Designing a minibinder against a Streptomyces DUF7221 protein

A tryptophan on a target helix is the landmark of this site, with a phenylalanine one turn away and charged side chains nearby. The target is a DUF7221 domain-containing protein from Streptomyces, and the binder is a helical minibinder of 73 residues. All structures and effects described here come from computation, and none is an experimental measurement.

Target sequence: MGRLSWASQQDLICEDDALRMTGLSIDQHQDLTAANFLTLRELAPELPIIPVVQGWLRPHYARCVEKFAAAGVDLTKEPLVGVGSICRRPSTFTASWILEDLHSMGLKLHAFG

Starting binder: NSRAEADRVYAEADQYFGYLDEMRRRDRALYRRLLRAAYRLKRALRRAGINNVTPEIREILREMRAIVREYLQ

Co-folded model of the target and the binder:
């Protein structure tokens, strides 16, 4: 259960290679990430499943937060929120800015990548 | 549309930001210039909102491009 949840989130990261593998857009990866989180929480409410905000550039992460909200998930109330693809990028300036933005929204963050 | 233009702006900016770490080690004068422009761009993008591009943003990007071109020649 937890391994399946994690594998699903890992397949939906927004790095170029992952997008080529799925043939899907960043928007589609984000929509699926939110939907999969809700499905897994429904199926396994006893497991400590965390939501992950996916993206590559700053506007992607902002839109991902909004997609969770539209799906009924207020990320500010989650004990932990993952941030996809944050550690594997060439630009530390962009990564720091994304984390700063997400922190300013009141999210408790865990960086992946 | 303005969302698509904004997304292209963020992609271009990210390429320029990617030079900061190596410039810090190899050319501190250009590093300081690029870093100042990067913070100016950050403020301008925050003021404009996530889906908007302004003449100020375009001017800062031109400045950043020139700095990176100078570094790479």
């Amino acid at each position: 259960m937890g391994r399946l949840s994690w594998a699903s989130q890992q397949d939906l990261i927004c790095e170029d290679d992952a997008l080529r593998m799925t043939g899907l857009s960043i928007d589609q990866h984000q929509d699926l990430t939110a939907a999969n989180f809700l499905t897994l929480r429904e199926l396994a409410p006893e497991l400590p499943i965390i939501p992950v905000v996916q993206g590559w550039l700053r506007p992607h992460y902002a839109r991902c937060v909004e997609k969770f909200a539209a799906a009924g998930v207020d990320l500010t109330k989650e004990p932990l929120v993952g941030v996809g693809s944050i550690c594997r990028r060439p630009s530390t300036f962009t990564a720091s800015w994304i984390l700063e933005d997400l922190h300013s929204m009141g999210l408790k963050l865990h960086a992946f990548g | 549309n303005s969302r698509a233009e904004a997304d292209r702006v963020y992609a271009e900016a990210d390429q320029y930001f990617g030079y900061l770490d190596e410039m810090r080690r190899r050319d501190r004068a250009l590093y300081r210039r690029l870093l100042r422009a990067a913070y100016r761009l950050k403020r301008a993008l925050r003021r404009a909102g996530i889906n908007n591009v302004t003449p100020e943003i375009r001017e800062i990007l031109r400045e950043m491009r020139a700095i990176v071109r100078e570094y790479l020649q």

The binder's first two helices and the following loop face the target's Trp97, Phe93 and the stretch from Leu57 to Arg63. Each variant carries several binder mutations and is compared with the parent, the best design up to that point.

1. D7Y/F17Y/I50W changes Asp7, which forms a salt bridge with target Arg63; Phe17, which lies against target Phe93 and Trp97; and Ile50, which touches target Arg58, Pro59 and Ala62. The variant underperforms badly in silico. The new rings all find contacts, but the salt bridge disappears, and binder Tyr10 loses hold of target Arg58. Added bulk probably cannot replace these polar links.

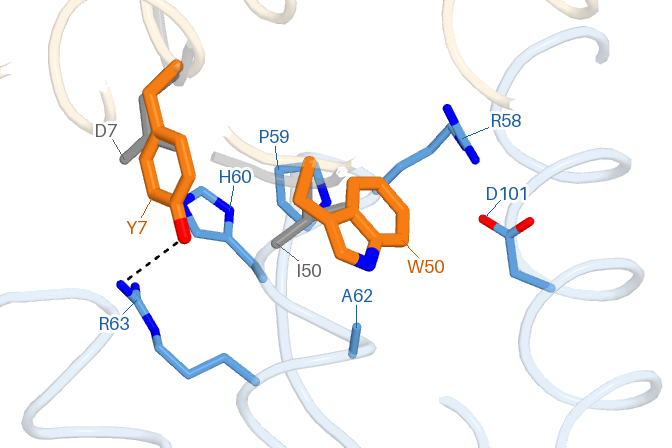
I50W and D7Y near target Arg58, Pro59 and Arg63, with old side chains gray, new ones orange and target residues blue. Here and below, any dashes link polar atoms that lie close in one sampled model; the text follows the consensus of the predictions, so the two can differ.

2. Y10E/L35M/R46L alters Tyr10, which rests on target Leu57, Arg58, Pro59 and Trp97 and hydrogen-bonds to Arg58; Leu35, on target Phe93; and Arg46, which pairs with target Glu100 and Asp101. This is expected to be a much weaker binder. No reliable complex emerges, plausibly because glutamate cannot cover the surface that the tyrosine ring did.

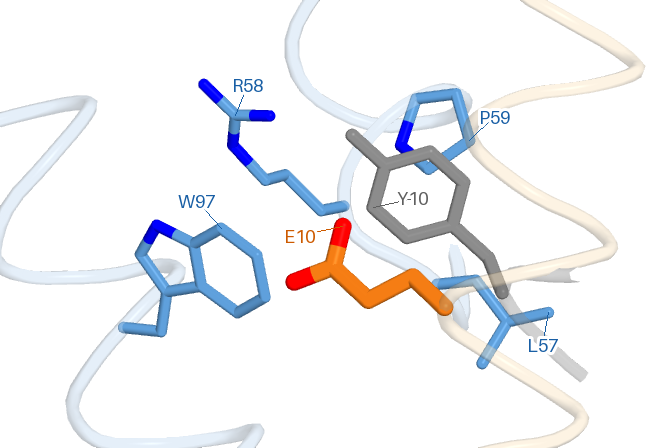
Y10E laid onto the parent's pose, beside target Leu57, Arg58, Pro59 and Trp97.

3. D7N/A11G/L45N replaces the partner of target Arg63, an alanine grazing target Leu57, and a leucine on target Trp97. It comes out behind in the prediction. Binder Asn7 touches target Pro59 without a salt bridge, and Asn45 hydrogen-bonds to target Arg58 while binder Tyr10 lets go of it. The lost charge may matter, as may glycine's tendency to loosen a helix.

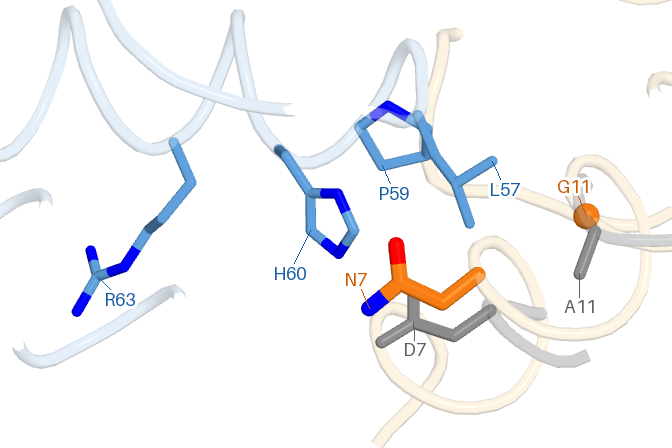
D7N and A11G near target Leu57, Pro59 and Arg63.

4. Y39N/L41A/I50M involves Tyr39, on target Phe93; Leu41, with no lasting target contact; and Ile50, on target Arg58, Pro59 and Ala62. The variant outperforms the parent in silico and takes its place. Binder Asn39 still meets Phe93, and Met50 keeps Arg58 and Pro59. These contacts do not explain the gain, but position 39 evidently can do without a ring.

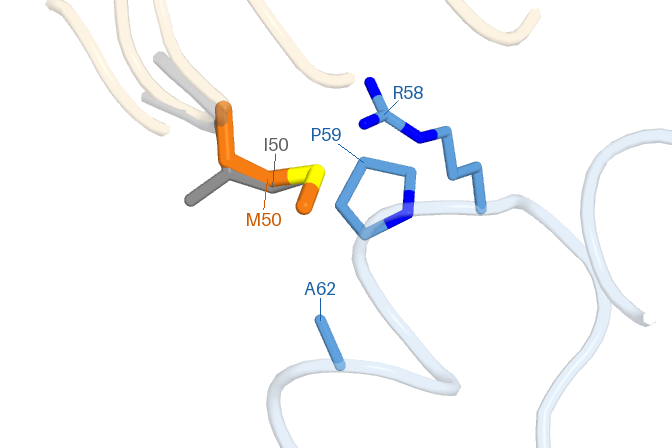
I50M beside target Arg58, Pro59 and Ala62.

5. F17Y/L35Q/A38M changes binder residues that all surround target Phe93. The prediction puts it far behind, with no dependable binding mode. Added polar groups and a longer side chain at position 38 may spoil a snug, greasy pocket for the target's ring.

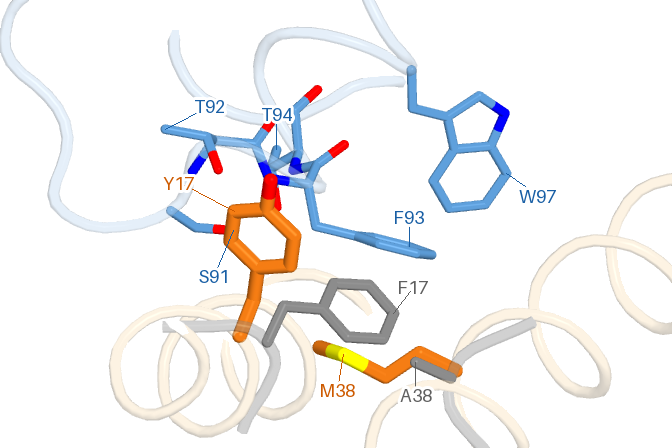
F17Y and A38M overlaid on the parent's pose, near target Phe93 and Trp97.

6. A38I/N39Q/K42R enlarges Ala38 and Asn39, both against target Phe93, and Lys42, which lies along target Phe93 and Trp97 and pairs with Glu100. A much weaker binder is expected. The complex cannot be placed with confidence. Arginine keeps the positive charge, so crowding is a likelier cause than electrostatics.

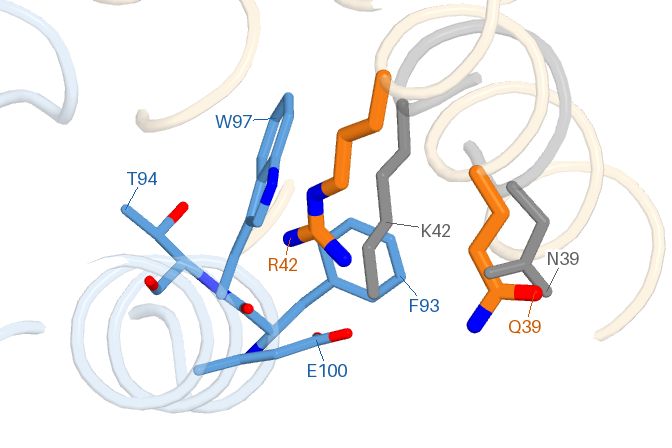
K42R and N39Q on the parent's pose, with target Phe93, Trp97 and Glu100.

7. A11F/F17Y/K42I mutates Ala11, at the edge of target Leu57, along with Phe17 and Lys42, which share the target's two aromatic rings. In silico it underperforms by a wide margin, and its placement is uncertain. Isoleucine cannot pair with target Glu100, and the ring at position 11 may lack room.

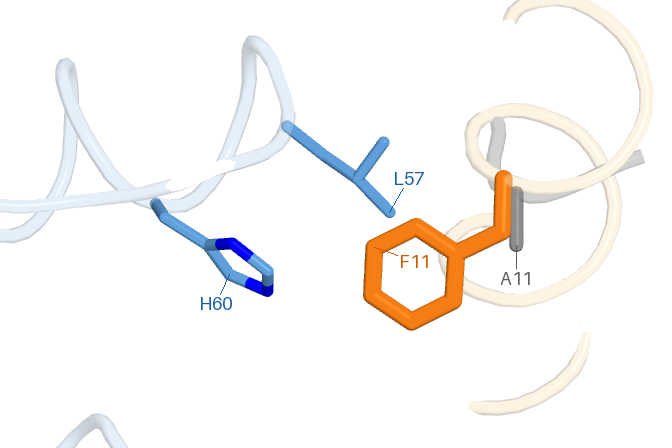
A11F superimposed on the parent's pose, near target Leu57 and His60.

8. G18A/L20A/R46Q changes Gly18, which skims target Pro90 and Ser91; Leu20, on target Phe93; and Arg46, which touches target Trp97 and bridges to Glu100 and Asp101. It comes out far behind in the prediction, without a trustworthy pose. Shortening Leu20 may uncover Phe93, while glutamine gives up the salt bridges.

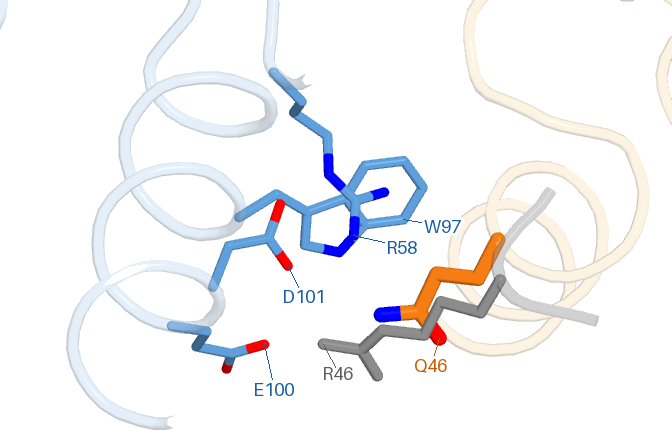
R46Q with target Arg58, Trp97, Glu100 and Asp101.

9. F17L/L35G/L45E alters the binder's nonpolar cover over target Phe93 (Phe17, Leu35) and Trp97 (Phe17, Leu45). This variant is expected to bind far more weakly. No convincing complex forms, probably because the cover shrinks and a charge is placed against the tryptophan.

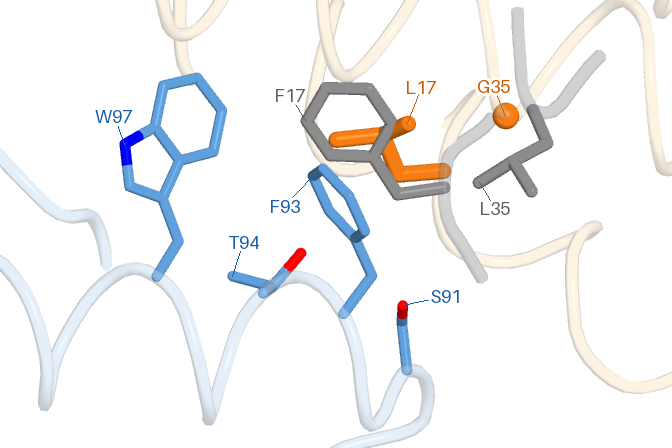
F17L and L35G near target Phe93 and Trp97.

10. R46N/M50I/N51E replaces Arg46, which pairs with the target's acids but sits near the like charge of target Arg58; Met50, on target Arg58 and Pro59; and Asn51, hydrogen-bonded to target Arg63. It comes out ahead in the prediction and becomes the parent. Binder Asn46 hydrogen-bonds to Arg58 and Trp97, Glu51 forms a salt bridge with Arg63, and the restored Ile50 keeps the methionine's contacts. A better electrostatic match to the target's arginines seems to outweigh the lost bridges, though no mutation is tested alone.

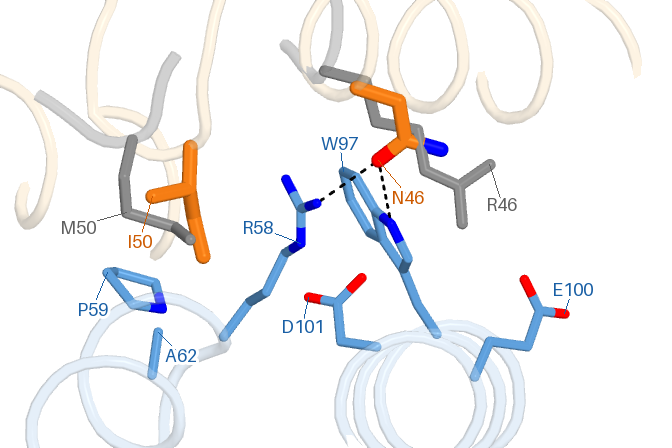
R46N and M50I among target Arg58, Pro59, Trp97, Glu100 and Asp101.

11. D7E/L20I/N46F changes the aspartate paired with target Arg63, the leucine on target Phe93, and the asparagine bonded to target Arg58 and Trp97. The variant underperforms heavily in silico. Binder Glu7 keeps the salt bridge and adds a hydrogen bond to target His60, and Ile20 still meets Phe93. Phe46, however, only brushes Arg58, making the asparagine's lost hydrogen bonds the likeliest cause.

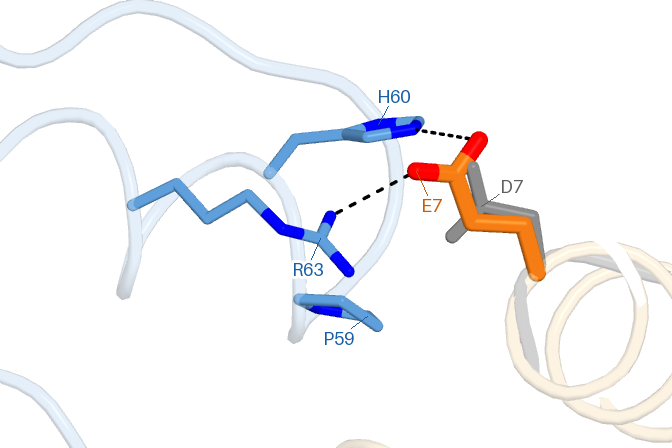
D7E beside target Pro59, His60 and Arg63.

12. V9A/D21A/M23L involves Val9 and Met23, neither in regular contact with the target, and Asp21, which grazes target Pro90 and Thr92. It comes out about level in the prediction, so the parent stays. None of the new side chains holds a target contact, consistent with positions that contribute little to the interface.

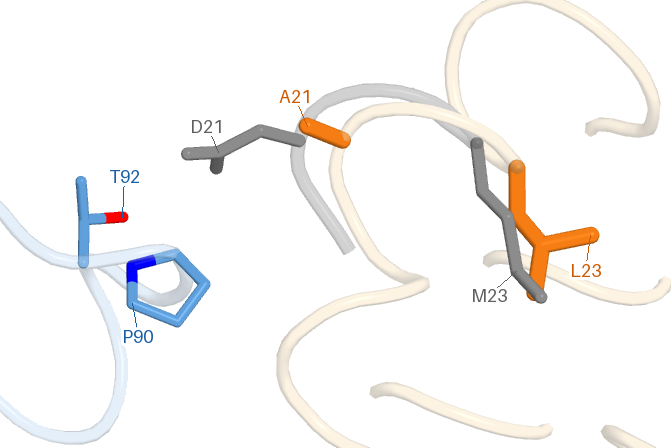
D21A and M23L, with target Pro90 and Thr92.

13. K42W/L45W/N46Y puts large rings at binder positions that all touch target Trp97, with Lys42 also paired to target Glu100. The expectation is a far weaker binder, and no pose is credible. The rings probably crowd the tryptophan, besides displacing its polar neighbours.

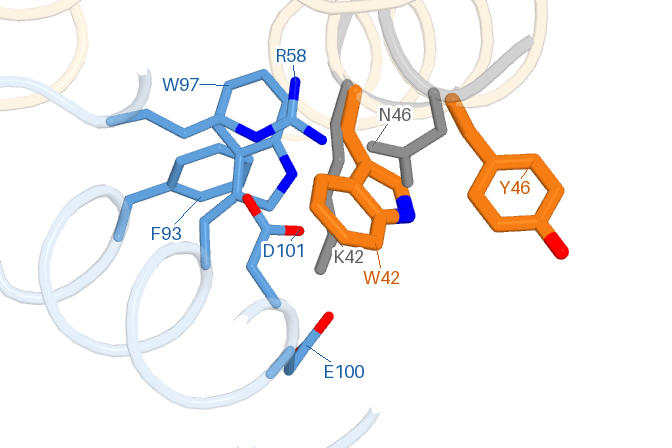
K42W and N46Y laid onto the parent's pose, near target Arg58, Trp97 and Glu100.

14. Y10E/G18A/E51D changes the tyrosine spanning target Leu57 to Pro59 and Trp97, the glycine near target Pro90 and Ser91, and the glutamate paired with target Arg63. It falls far behind in the prediction and finds no settled position. As in variant 2, losing the tyrosine ring is a suspect, although G18A has also appeared in a large setback.

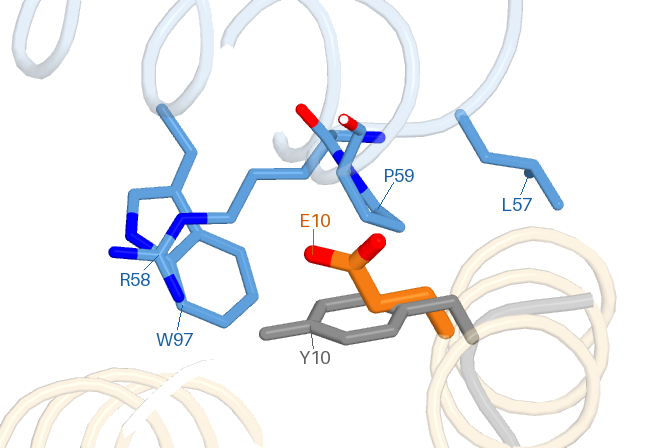
Y10E overlaid on the parent's pose, against target Leu57, Arg58, Pro59 and Trp97.

15. Y10I/F17L/A38S replaces both binder rings that touch target Trp97, plus the alanine against target Phe93. The variant strongly underperforms in silico, leaving the docking uncertain. Isoleucine and leucine are still hydrophobic, which suggests that ring shape and reach matter too.

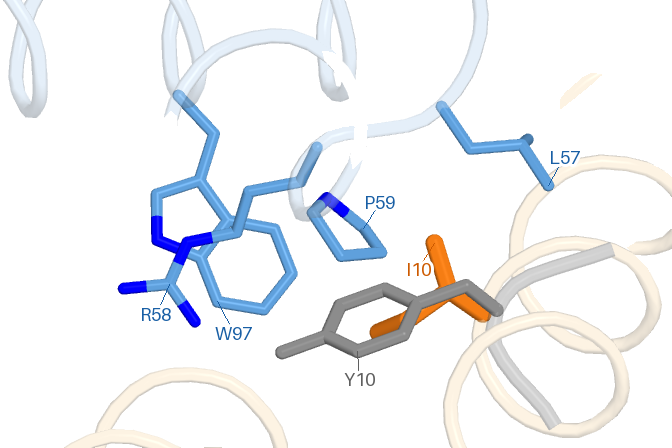
Y10I on the parent's pose, beside target Leu57, Arg58, Pro59 and Trp97.

16. Y10V/A11M/A38W shrinks the tyrosine bonded to target Arg58 and enlarges the alanines by target Leu57 and Phe93. Binding is expected to be much weaker, and no reliable arrangement is found. Valine probably leaves a gap, while tryptophan may occupy space that Phe93 needs.

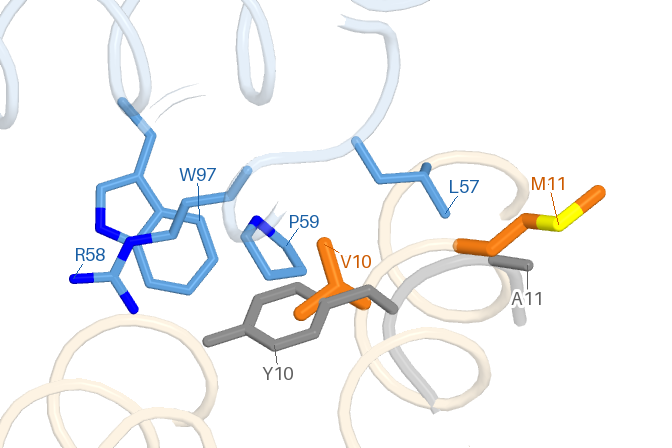
Y10V and A11M superimposed on the parent's pose, near target Leu57, Arg58, Pro59 and Trp97.

17. V9A/Q15R/I57V changes Val9 and Gln15 in the binder's first helix and Ile57 in its third, none in steady contact with the target. It outperforms the parent in silico, and all its mutations are carried forward. The new side chains also stay clear of the target, and binder Asp14 packs less against target Thr94, so contacts offer no explanation. An indirect effect on the binder's fold or charge is possible.

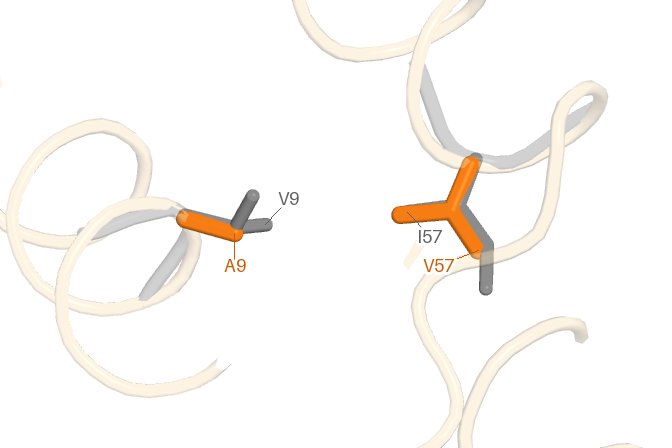
V9A and I57V, with no target residue close enough to be drawn.

18. A11R/F17Y/K42S mutates Ala11, near target Leu57; Phe17, which lies on target Phe93 and Trp97 and has a backbone hydrogen bond to target Ser91; and Lys42, the partner of target Glu100. It comes out far behind in the prediction, with no believable complex. Serine lacks lysine's reach and charge, and the tyrosine hydroxyl may again suit its nonpolar surroundings poorly.

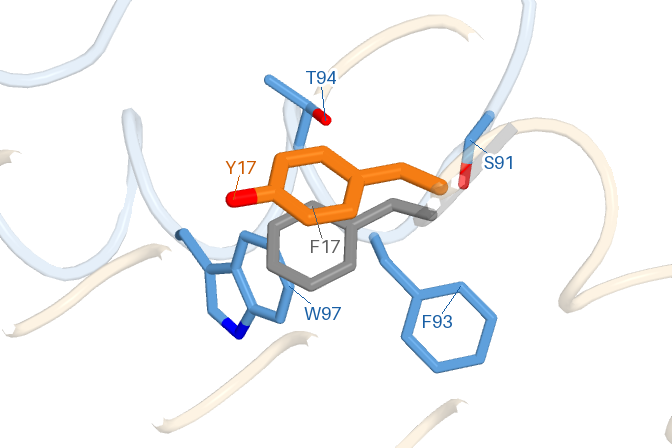
F17Y near target Ser91, Phe93, Thr94 and Trp97.

The best design overall is variant 17, which differs from the start by V9A/Q15R/Y39N/L41A/R46N/N51E/I57V. It is expected to be a far stronger binder than the starting design, and its interface is modelled with confidence.

Final binder: NSRAEADRAYAEADRYFGYLDEMRRRDRALYRRLLRAANRAKRALNRAGIENVTPEVREILREMRAIVREYLQ

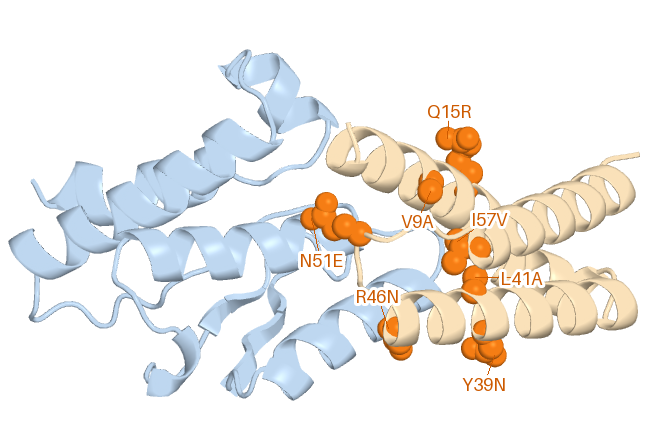
The whole final complex, with the target pale blue, the binder pale orange and side chains that differ from the start as orange spheres.

The predictions favor a close-fitting, largely nonpolar cover for target Phe93 and Trp97. The binder supplies it with Phe17, leucines at 20, 35 and 45, a small Ala38, and Lys42, whose tip reaches target Glu100. Binder Tyr10 extends the cover across target Leu57 to Pro59 and hydrogen-bonds to Arg58. Every variant that changes position 10, 17, 38 or 42 falls far behind, though always with other mutations present.

Around this core, the predictions favor acids at binder positions 7 and 51 for target Arg63, isoleucine or methionine at 50 for target Arg58 and Pro59, and asparagine at 46 to hydrogen-bond with target Arg58 and Trp97. They argue against replacing the rings at 10 and 17, adding bulk at 11, 38, 42 or 45, putting an aromatic side chain at 46, and stripping nonpolar cover from the target's phenylalanine and tryptophan.